Substitutions in an antibody Fv against a Cyanovirin-N domain protein

An arginine on a helix marked this site on the Cyanovirin-N domain-containing protein of Zymoseptoria tritici, with a cluster of tyrosines nearby. Every structure and outcome here came from a predictive model, and none was measured.

Target sequence: MAPIFTYAVAALAFAQSAYAVVYAARCKFGNPLVQNNRITRAVCDLTNEHTTKDGSWHYVEVDNECKYLAGDNPRDQPGWAVFVKYCTYYKGVPDA

Starting Fv: VH: QVQLQESGPGLVKPSETLSLTCAVSGYSISGTATWGWIRQPPGKGLEWIGSIPALGSTKYNPSLKSRVTISVDTSKNQFSLKLSSVTAADTAVYYCAGFDLVIGGNFNWGQGTLVTVSS VL: QSVLTQPPSVSAAPGQKVTISCSGSSSNSGDDYFSWYQQLPGTAPKKLIYDNNKRASGIPDRFSGSKSGTSATLGITGLQTGDEADYYCGTEYSGTKAVFGGGTKLEIK

Predicted structure:
């Protein structure tokens, strides 16, 4: 049964590599909703500080984006719940 | 309008702990603001000591971090500074300050309190 | 860690315009938000500019700020004798960490 185990391991490794999509999260305010760059950066840094998984969250100033890696659904990444918590605390609307 | 007022002893002996309190009025200290301490030695520039944000961990100036503690008392709407093992180099005017990321405005700093470290 | 360098002094006549520079290192100051503070003699500093170019509440529009890379500039137009003060730049990282420049004395002559 080595071929079955080897295939499953290889499939999972390739699937994770294929799911390495870069997303941008943002914290929006106002009417109409517009990204607040300073708060998005603050929430991004907090998300990186308090994630319990290895998903890296980092703010890219040239793009004004809080970038992170996830699979097909940007909101299934464990850090998304943390981003939502902190953005909402600042009275913002989280979006990814 | 938000007002900040420093209080504490104006004279501290070398090797002892400098302890200051900032009373905040017109704003709940457990809101969305960051609260911090800054000092200015007589005739010199401003030095950030540390800040306690609404969320996340307290941040300290690396040059002071081993001697500094900032804390909040929500029941008194106050935050405090403790600086241990002081020397004459710690003589300065100490200011408390606040900033709210949501509204983007600044609060007025406190008026400042001179703390002299002397025998 | 970050060092912010300001000229020690600048001078100008009433009614004129002045700029005050604030230079940081490329590795740190590019990631930070710049603020500007006015300290009148014998008083606490007052924030003039935050988030690089936004005026604090109650600050007249003759005060302006800008950022270019790791450097910031405070502009003051229509200079008044009451503008004679020390001016500090500072950087904030996510509103939680700060570094200040050495200060610039503005003389109105």
């Amino acid at each position: 049964m080595a071929p079955i185990f080897t295939y499953a391991v290889a499939a999972l490794a390739f699937a994770q590599s294929a799911y390495a999509v870069v997303y941008a999260a943002r914290c929006k305010f106002g009417n109409p909703l517009v990204q607040n760059n300073r708060i998005t950066r603050a929430v991004c840094d907090l998300t990186n500080e308090h994630t319990t998984k290895d998903g890296s969250w980092h703010y890219v100033e040239v793009d004004n984006e809080c970038k992170y890696l996830a699979g097909d659904n940007p909101r299934d990444q464990p850090g998304w719940a943390v981003f939502v918590k902190y953005c909402t605390y600042y009275k913002g609307v989280p979006d990814a | 309008q938000v007002q900040l007022q420093e209080s504490g002893p104006g004279l501290v002996k070398p090797s002892e702990t400098l302890s200051l309190t900032c009373a905040v009025s017109g704003y709940s200290i457990s809101g969305t603001a960051t609260w911090g301490w800054i000092r200015q030695p007589p005739g010199k520039g401003l030095e950030w000591i540390g800040s306690i944000p609404a969320l996340g961990s307290t941040k300290y100036n690396p040059s002071l971090k081993s001697r500094v503690t900032i804390s909040v008392d929500t029941s008194k709407n106050q935050f405090s500074l403790k600086l241990s093992s002081v020397t004459a180099a710690d003589t300065a005017v100490y200011y408390c300050a606040g900033f709210d990321l949501v509204i983007g405005g600044n609060f007025n700093w406190g008026q400042g309190t001179l703390v002299t470290v002397s025998s | 860690q970050s060092v912010l360098t300001q000229p020690p002094s600048v001078s100008a006549a009433p009614g004129q315009k002045v700029t005050i520079s604030c230079s940081g290192s490329s590795s740190n100051s590019g990631d930070d938000y710049f603020s500007w503070y006015q300290q009148l003699p014998g008083t606490a500093p007052k924030k003039l500019i935050y988030d690089n170019n936004k005026r604090a509440s109650g600050i007249p529009d003759r005060f302006s700020g800008s950022k270019s890379g790791t450097s910031a500039t405070l502009g003051i137009t229509g200079l008044q004798t009451g503008d004679e003060a020390d001016y500090y730049c500072g950087t904030e990282y996510s509103g939680t960490k700060a570094v200040f420049g050495g200060g610039t004395k503005l003389e109105i002559k």

Numbering is sequential along each chain. Antibody residues are marked VH or VL, and unmarked residues belong to the target. Initially, the arginine, Arg38, formed salt bridges with VL Asp51 and VL Glu92, while VH loops lay against Tyr86, Tyr89 and Tyr90. Each candidate was built from and compared with the template, the best design so far.

1. VH Leu101→Val shortened a CDR-H3 residue resting on Arg38 and Tyr90, and VL Gly95→Asn changed one with no lasting target contact. The candidate ranked worse. The model could not place it reliably, and neither substitution could be singled out.

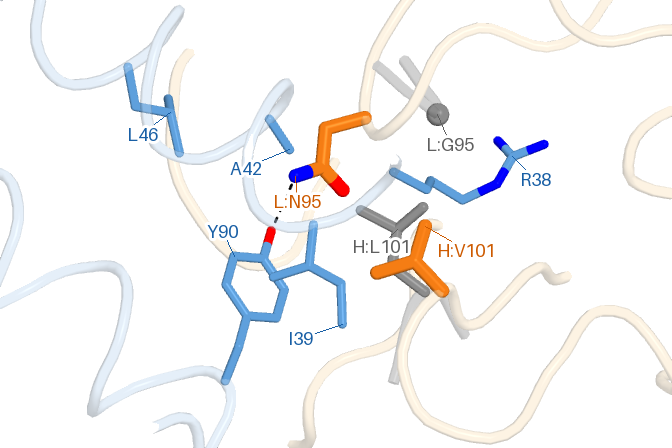
VH Leu101→Val and VL Gly95→Asn near Arg38 and Tyr90, with old side chains gray, new ones orange and target residues blue. The close-ups each come from a single predicted structure, whose polar contacts are dashed; some don't hold up in repeat predictions, and the text doesn't count them.

2. VH Ser30→Trp replaced a residue whose backbone hydrogen-bonded to Tyr89, and VL Asp51→Met replaced a salt-bridge partner of Arg38. The calculation disfavored the pair. Its binding mode was uncertain, though methionine could not have supplied the missing charge.

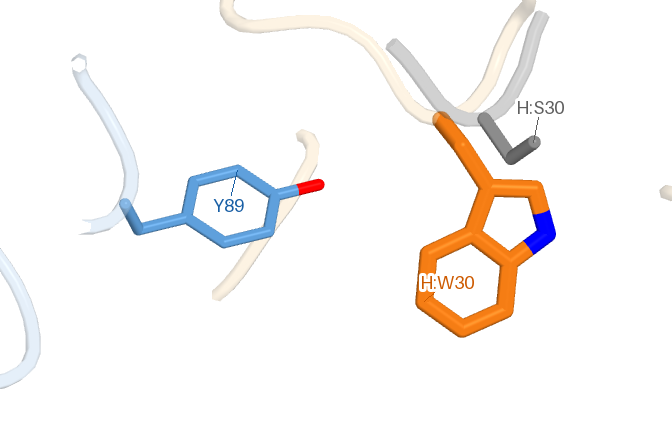
VH Ser30→Trp beside Tyr89, with the candidate laid onto the template's pose.

3. VL Ser94→Arg altered a small CDR-L3 residue lying against Ala42. It underperformed in silico. No dependable pose emerged, but a long, positive side chain may have been ill suited so close to Arg41.

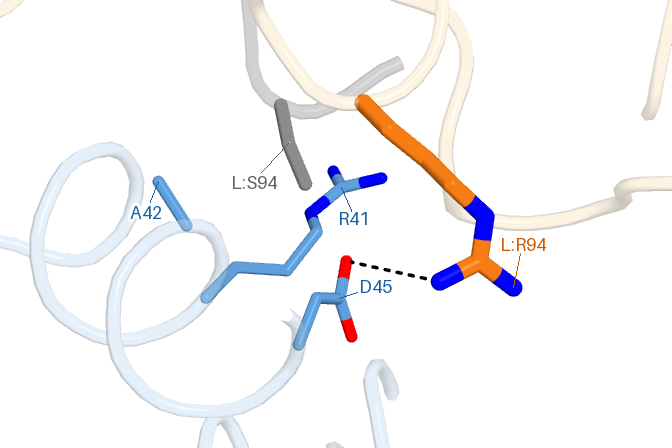
VL Ser94→Arg with Arg41, Ala42 and Asp45.

4. VL Asp51→Trp changed only the CDR-L2 aspartate paired with Arg38. By the model, this candidate was less likely to bind. Its placement was unresolved, and lost charge pairing, added bulk or both could have been responsible.

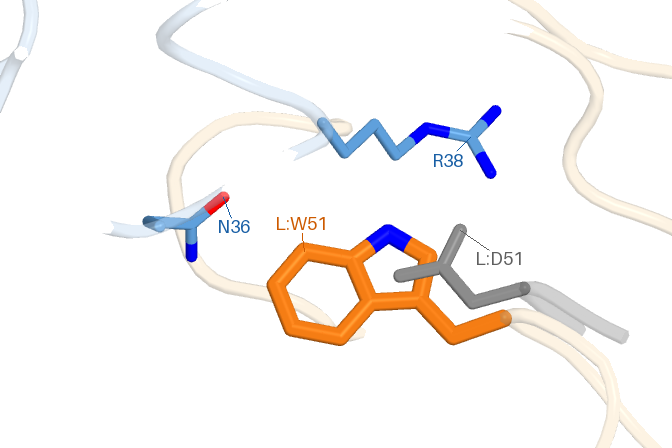
VL Asp51→Trp near Asn36 and Arg38, with the candidate laid onto the template's pose.

5. VH Pro53→Tyr put an aromatic ring at a CDR-H2 position that had no stable contact. The candidate ranked far better and became the template. The tyrosine settled against Leu46, and VH Ala54 gained Leu46 and Tyr86. Covering this hydrophobic patch probably outweighed the loss of the VH Ser30 hydrogen bond and of VH Leu55's contacts with Leu46 and Tyr90.

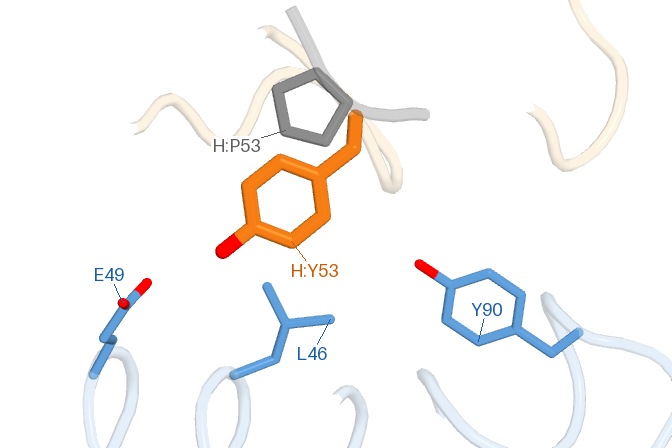
VH Pro53→Tyr with Leu46, Glu49 and Tyr90.

6. VH Leu55→Tyr changed a contact with Tyr86 and Tyr89, while VL Tyr33→Asp and VL Asp51→Glu changed the ring and one of the acids touching Arg38. Together they were disfavored by the calculation. VH Tyr55 added Lys85 and VL Glu51 kept the salt bridge, but VL Asp33 and VH Leu101 no longer lay against Arg38. Extra negative charge may have been a poor replacement for that packing.

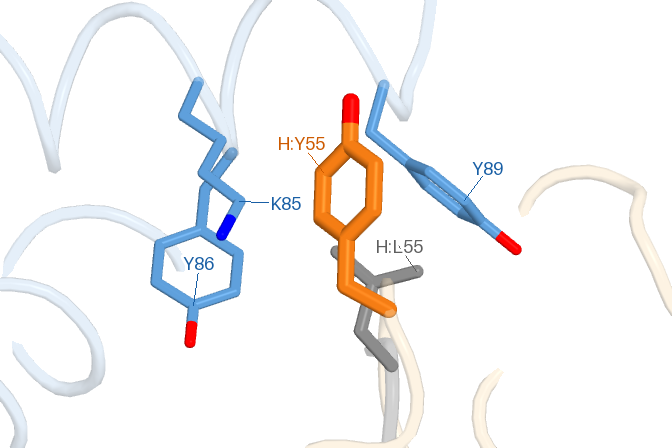
VH Leu55→Tyr with Lys85, Tyr86 and Tyr89.

7. Three substitutions came together: VH Thr32→Ile at a contact with Tyr90, VH Lys59→Arg at a salt bridge with Glu49, and VL Asp31→Lys at a residue grazing Arg41 and Glu61. The result ranked far worse. Without a trustworthy pose, contacts could not explain why.

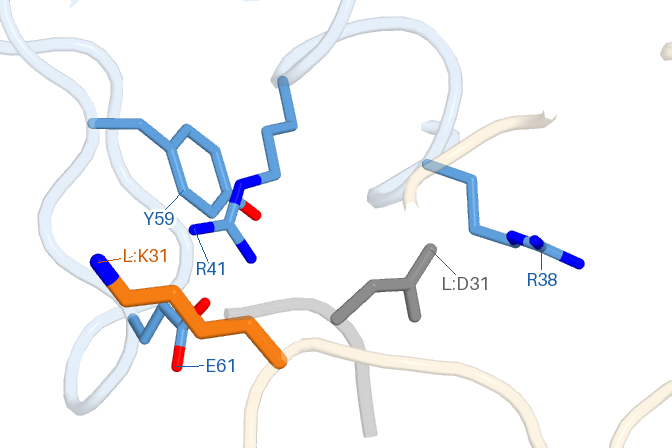
VL Asp31→Lys near Arg38, Arg41 and Glu61, with the candidate laid onto the template's pose.

8. VH Gly31→Ile enlarged a residue whose backbone bonded to Tyr89, and VL Tyr93→Met removed a ring that both contacted and hydrogen-bonded to Arg41 and Asp45. This pair underperformed by a wide margin in silico. The Fv shifted: VH Ile31 only brushed Tyr89, VL Met93 made no lasting contact, and VH Tyr53 left Leu46 for Ala42 and Asp45. Either substitution might have dislodged it.

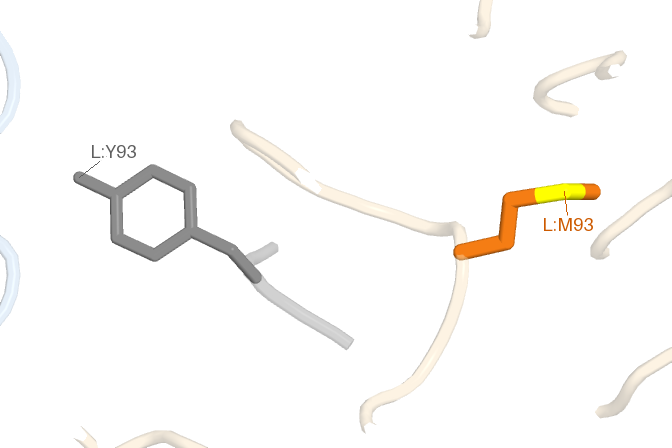
VL Tyr93→Met, with the template laid onto the new pose and no target residue near enough to draw.

9. VL Gly30→Leu changed a residue with no regular contact, VL Tyr33→Thr one lying on Arg38, and VL Ser94→Gly one that bonded to Arg41 and touched Ala42. The model judged the candidate less likely to bind. VL Thr33 still met Arg38, but VL Leu30 found no partner and VL Gly94 made only glancing contact. VL Ser29 gained a hydrogen bond to Glu61, yet VL Tyr93 lost its bond to Asp45, suggesting a loosened CDR-L3.

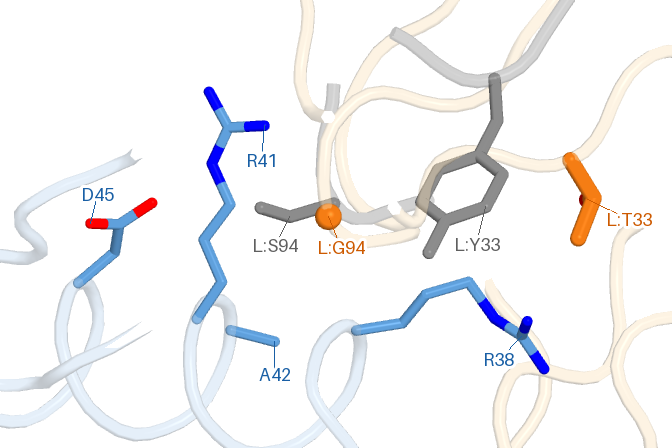
VL Ser94→Gly and VL Tyr33→Thr with Arg38, Arg41, Ala42 and Asp45.

10. VH Leu101→Ile reshaped a contact with Arg38 and Ile39, VL Ser94→Ala removed the hydroxyl beside Arg41, and VL Ala98→Val changed a residue without steady contacts. The calculation favored the trio, and all were carried forward. VH Ile101 added Tyr90, VL Ala94 only skimmed Ala42, and VL Val98 stayed off the target. Hydrogen bonds appeared from VL Ser29 to Glu61 and from VL Tyr93 to the Arg41 backbone. A snugger isoleucine was a plausible explanation, but it was not tested alone.

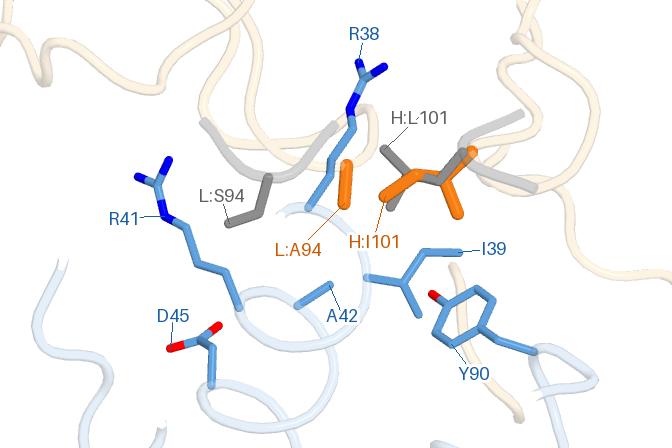
VH Leu101→Ile and VL Ser94→Ala with Arg38, Ile39, Arg41, Ala42 and Tyr90.

11. VH Ser30→Gln and VH Ala33→Met enlarged residues at the fringe of Tyr89, and VL Ser29→Gly removed the group bonded to Glu61. This combination ranked worse. The larger side chains gained nothing, and the Glu61 bond disappeared. VL Glu92 also let go of Arg38 and VH Val102 of Tyr90, losses that a new salt bridge from VL Lys97 to Asp45 apparently did not offset.

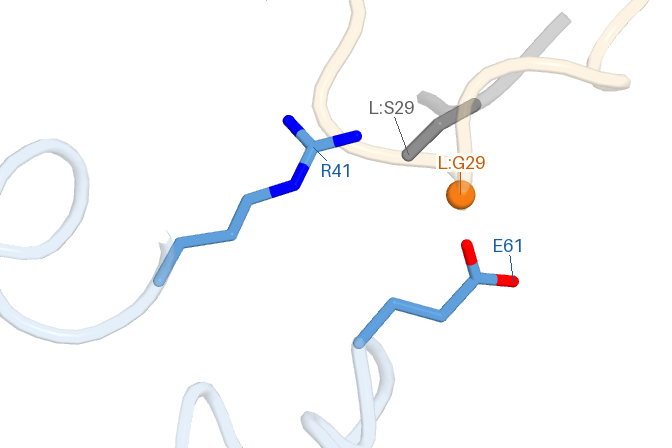
VL Ser29→Gly near Arg41 and Glu61, with the template laid onto the new pose.

12. VH Ala54→Pro changed a residue nestled among Leu46, Tyr86 and Tyr89. In silico, it underperformed the template. Proline touched Tyr89 and Tyr90 but gave up Leu46 and Tyr86. Its rigid ring may have reshaped the loop, at a cost that new contacts elsewhere did not repay.

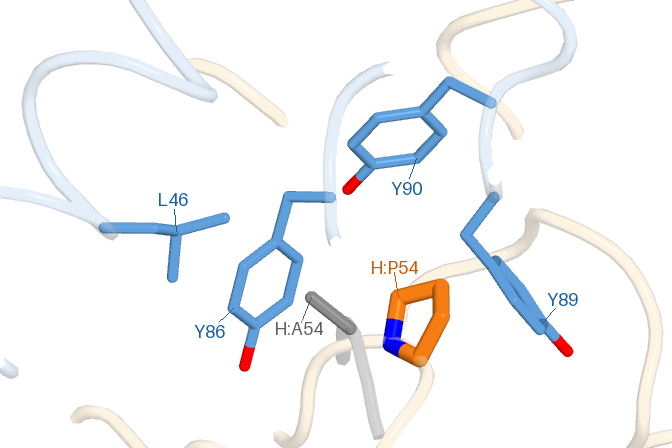
VH Ala54→Pro with Leu46, Tyr86, Tyr89 and Tyr90.

13. VH Phe99→Trp enlarged a ring that had lain on Arg38 in the template, and VL Ala94→Asn changed a residue in faint contact with Ala42. The candidate was more likely to bind, by the model, and became the template. VL Asn94 hydrogen-bonded to Tyr90, whereas VH Trp99 had no consistent target contact, and CDR-L1 lost contacts with Glu61. The new bond may have helped, although an indirect effect of the tryptophan could not be excluded.

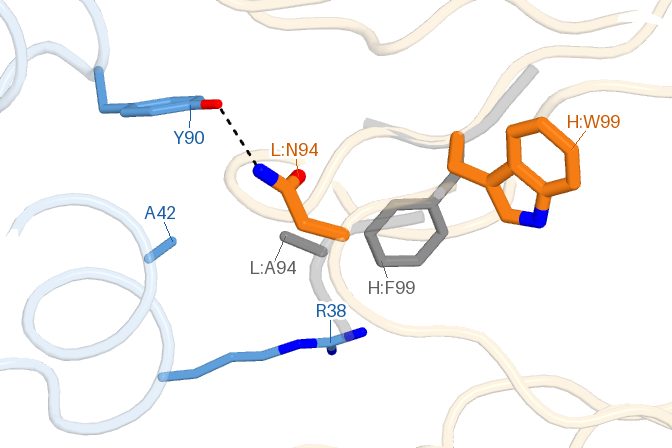
VL Ala94→Asn and VH Phe99→Trp with Arg38, Ala42 and Tyr90.

14. VL Tyr93→Lys replaced the ring that rested on Arg41 and hydrogen-bonded to Asp45. It was disfavored by the calculation. Lysine formed a salt bridge with Asp45 but brought positive charge close to Arg41, and VL Asn94 lost its bond to Tyr90. An uncharged ring seemed better suited to these oppositely charged neighbors.

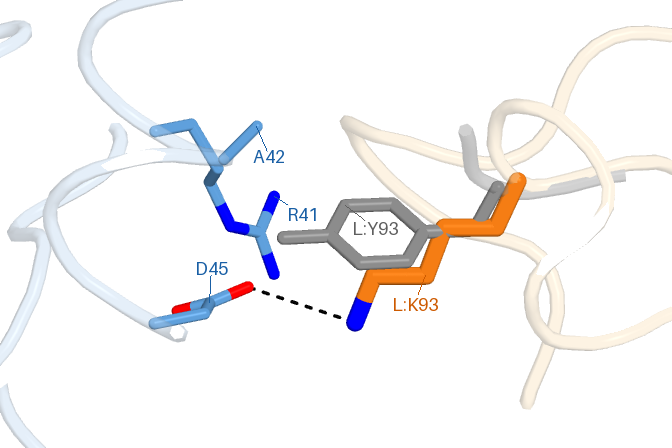
VL Tyr93→Lys with Arg41, Ala42 and Asp45.

15. VH Tyr53→Val shrank the side chain covering Leu46. The candidate ranked far worse. Valine scarcely reached Leu46 or Tyr90, and VH Ala54 also lost Leu46. Like the original proline, valine was probably too short to cover the patch.

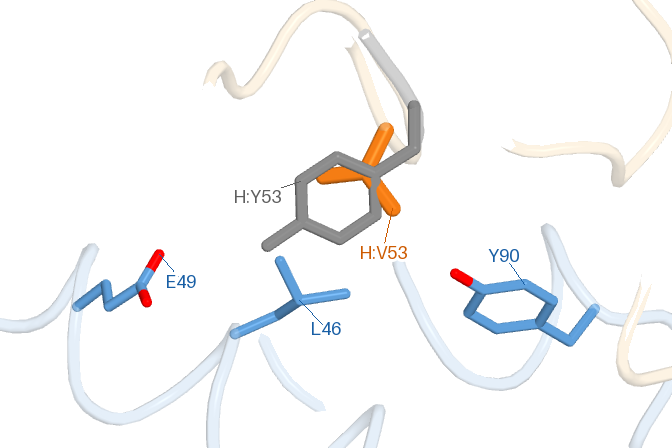
VH Tyr53→Val with Leu46, Glu49 and Tyr90.

16. VH Gly31→Ala added a methyl group beside the backbone bond to Tyr89, and VL Tyr93→Phe removed the hydroxyl bonded to Asp45. By the model, binding became far less likely. The backbone bond survived and the ring lay on Arg41 and Asp45, but its hydrogen bond was gone. That loss, strain from replacing glycine, or both may have mattered.

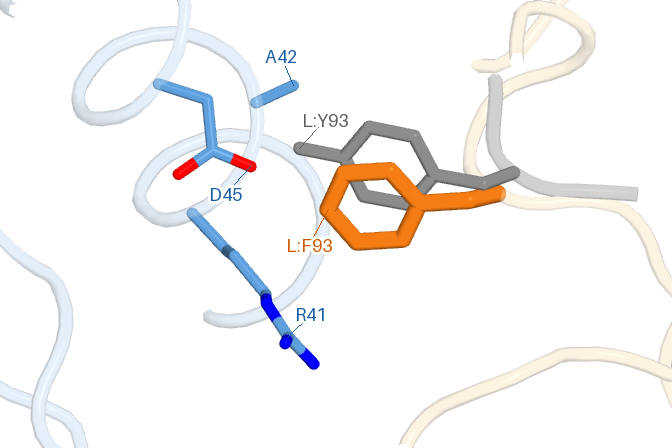
VH Gly31→Ala and VL Tyr93→Phe were paired, and the latter is shown with Arg41, Ala42 and Asp45.

Candidate 13 was the best overall, ranking far better than the start with a confidently predicted interface. It carried VH Pro53→Tyr, VH Phe99→Trp, VH Leu101→Ile, VL Ser94→Asn and VL Ala98→Val.

Final Fv: VH: QVQLQESGPGLVKPSETLSLTCAVSGYSISGTATWGWIRQPPGKGLEWIGSIYALGSTKYNPSLKSRVTISVDTSKNQFSLKLSSVTAADTAVYYCAGWDIVIGGNFNWGQGTLVTVSS VL: QSVLTQPPSVSAAPGQKVTISCSGSSSNSGDDYFSWYQQLPGTAPKKLIYDNNKRASGIPDRFSGSKSGTSATLGITGLQTGDEADYYCGTEYNGTKVVFGGGTKLEIK

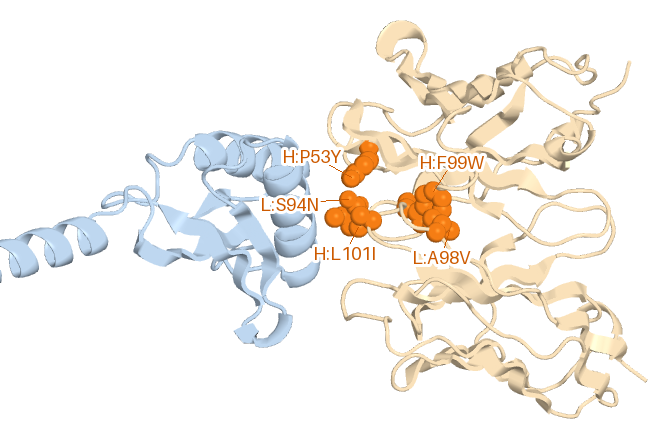
The final complex, with the target pale blue, the Fv pale orange and side chains differing from the start as orange spheres.

The predictions most clearly favored a large aromatic side chain at VH 53 to cover Leu46, with a small alanine at VH 54 beside Tyr86. They favored surrounding Arg38 with acids at VL 51 and VL 92, a ring at VL 33 and a branched hydrophobic residue at VH 101. Tyrosine at VL 93 suited Arg41 and Asp45, offering both a flat surface and a hydroxyl. With less direct evidence, they supported glycine at VH 31 beside Tyr89, asparagine at VL 94 for Tyr90, and lysine at VH 59 opposite Glu49. They disfavored positive side chains at VL 93 or VL 94 near Arg41, proline at VH 54, loss of the acid at VL 51, and a short side chain facing Leu46.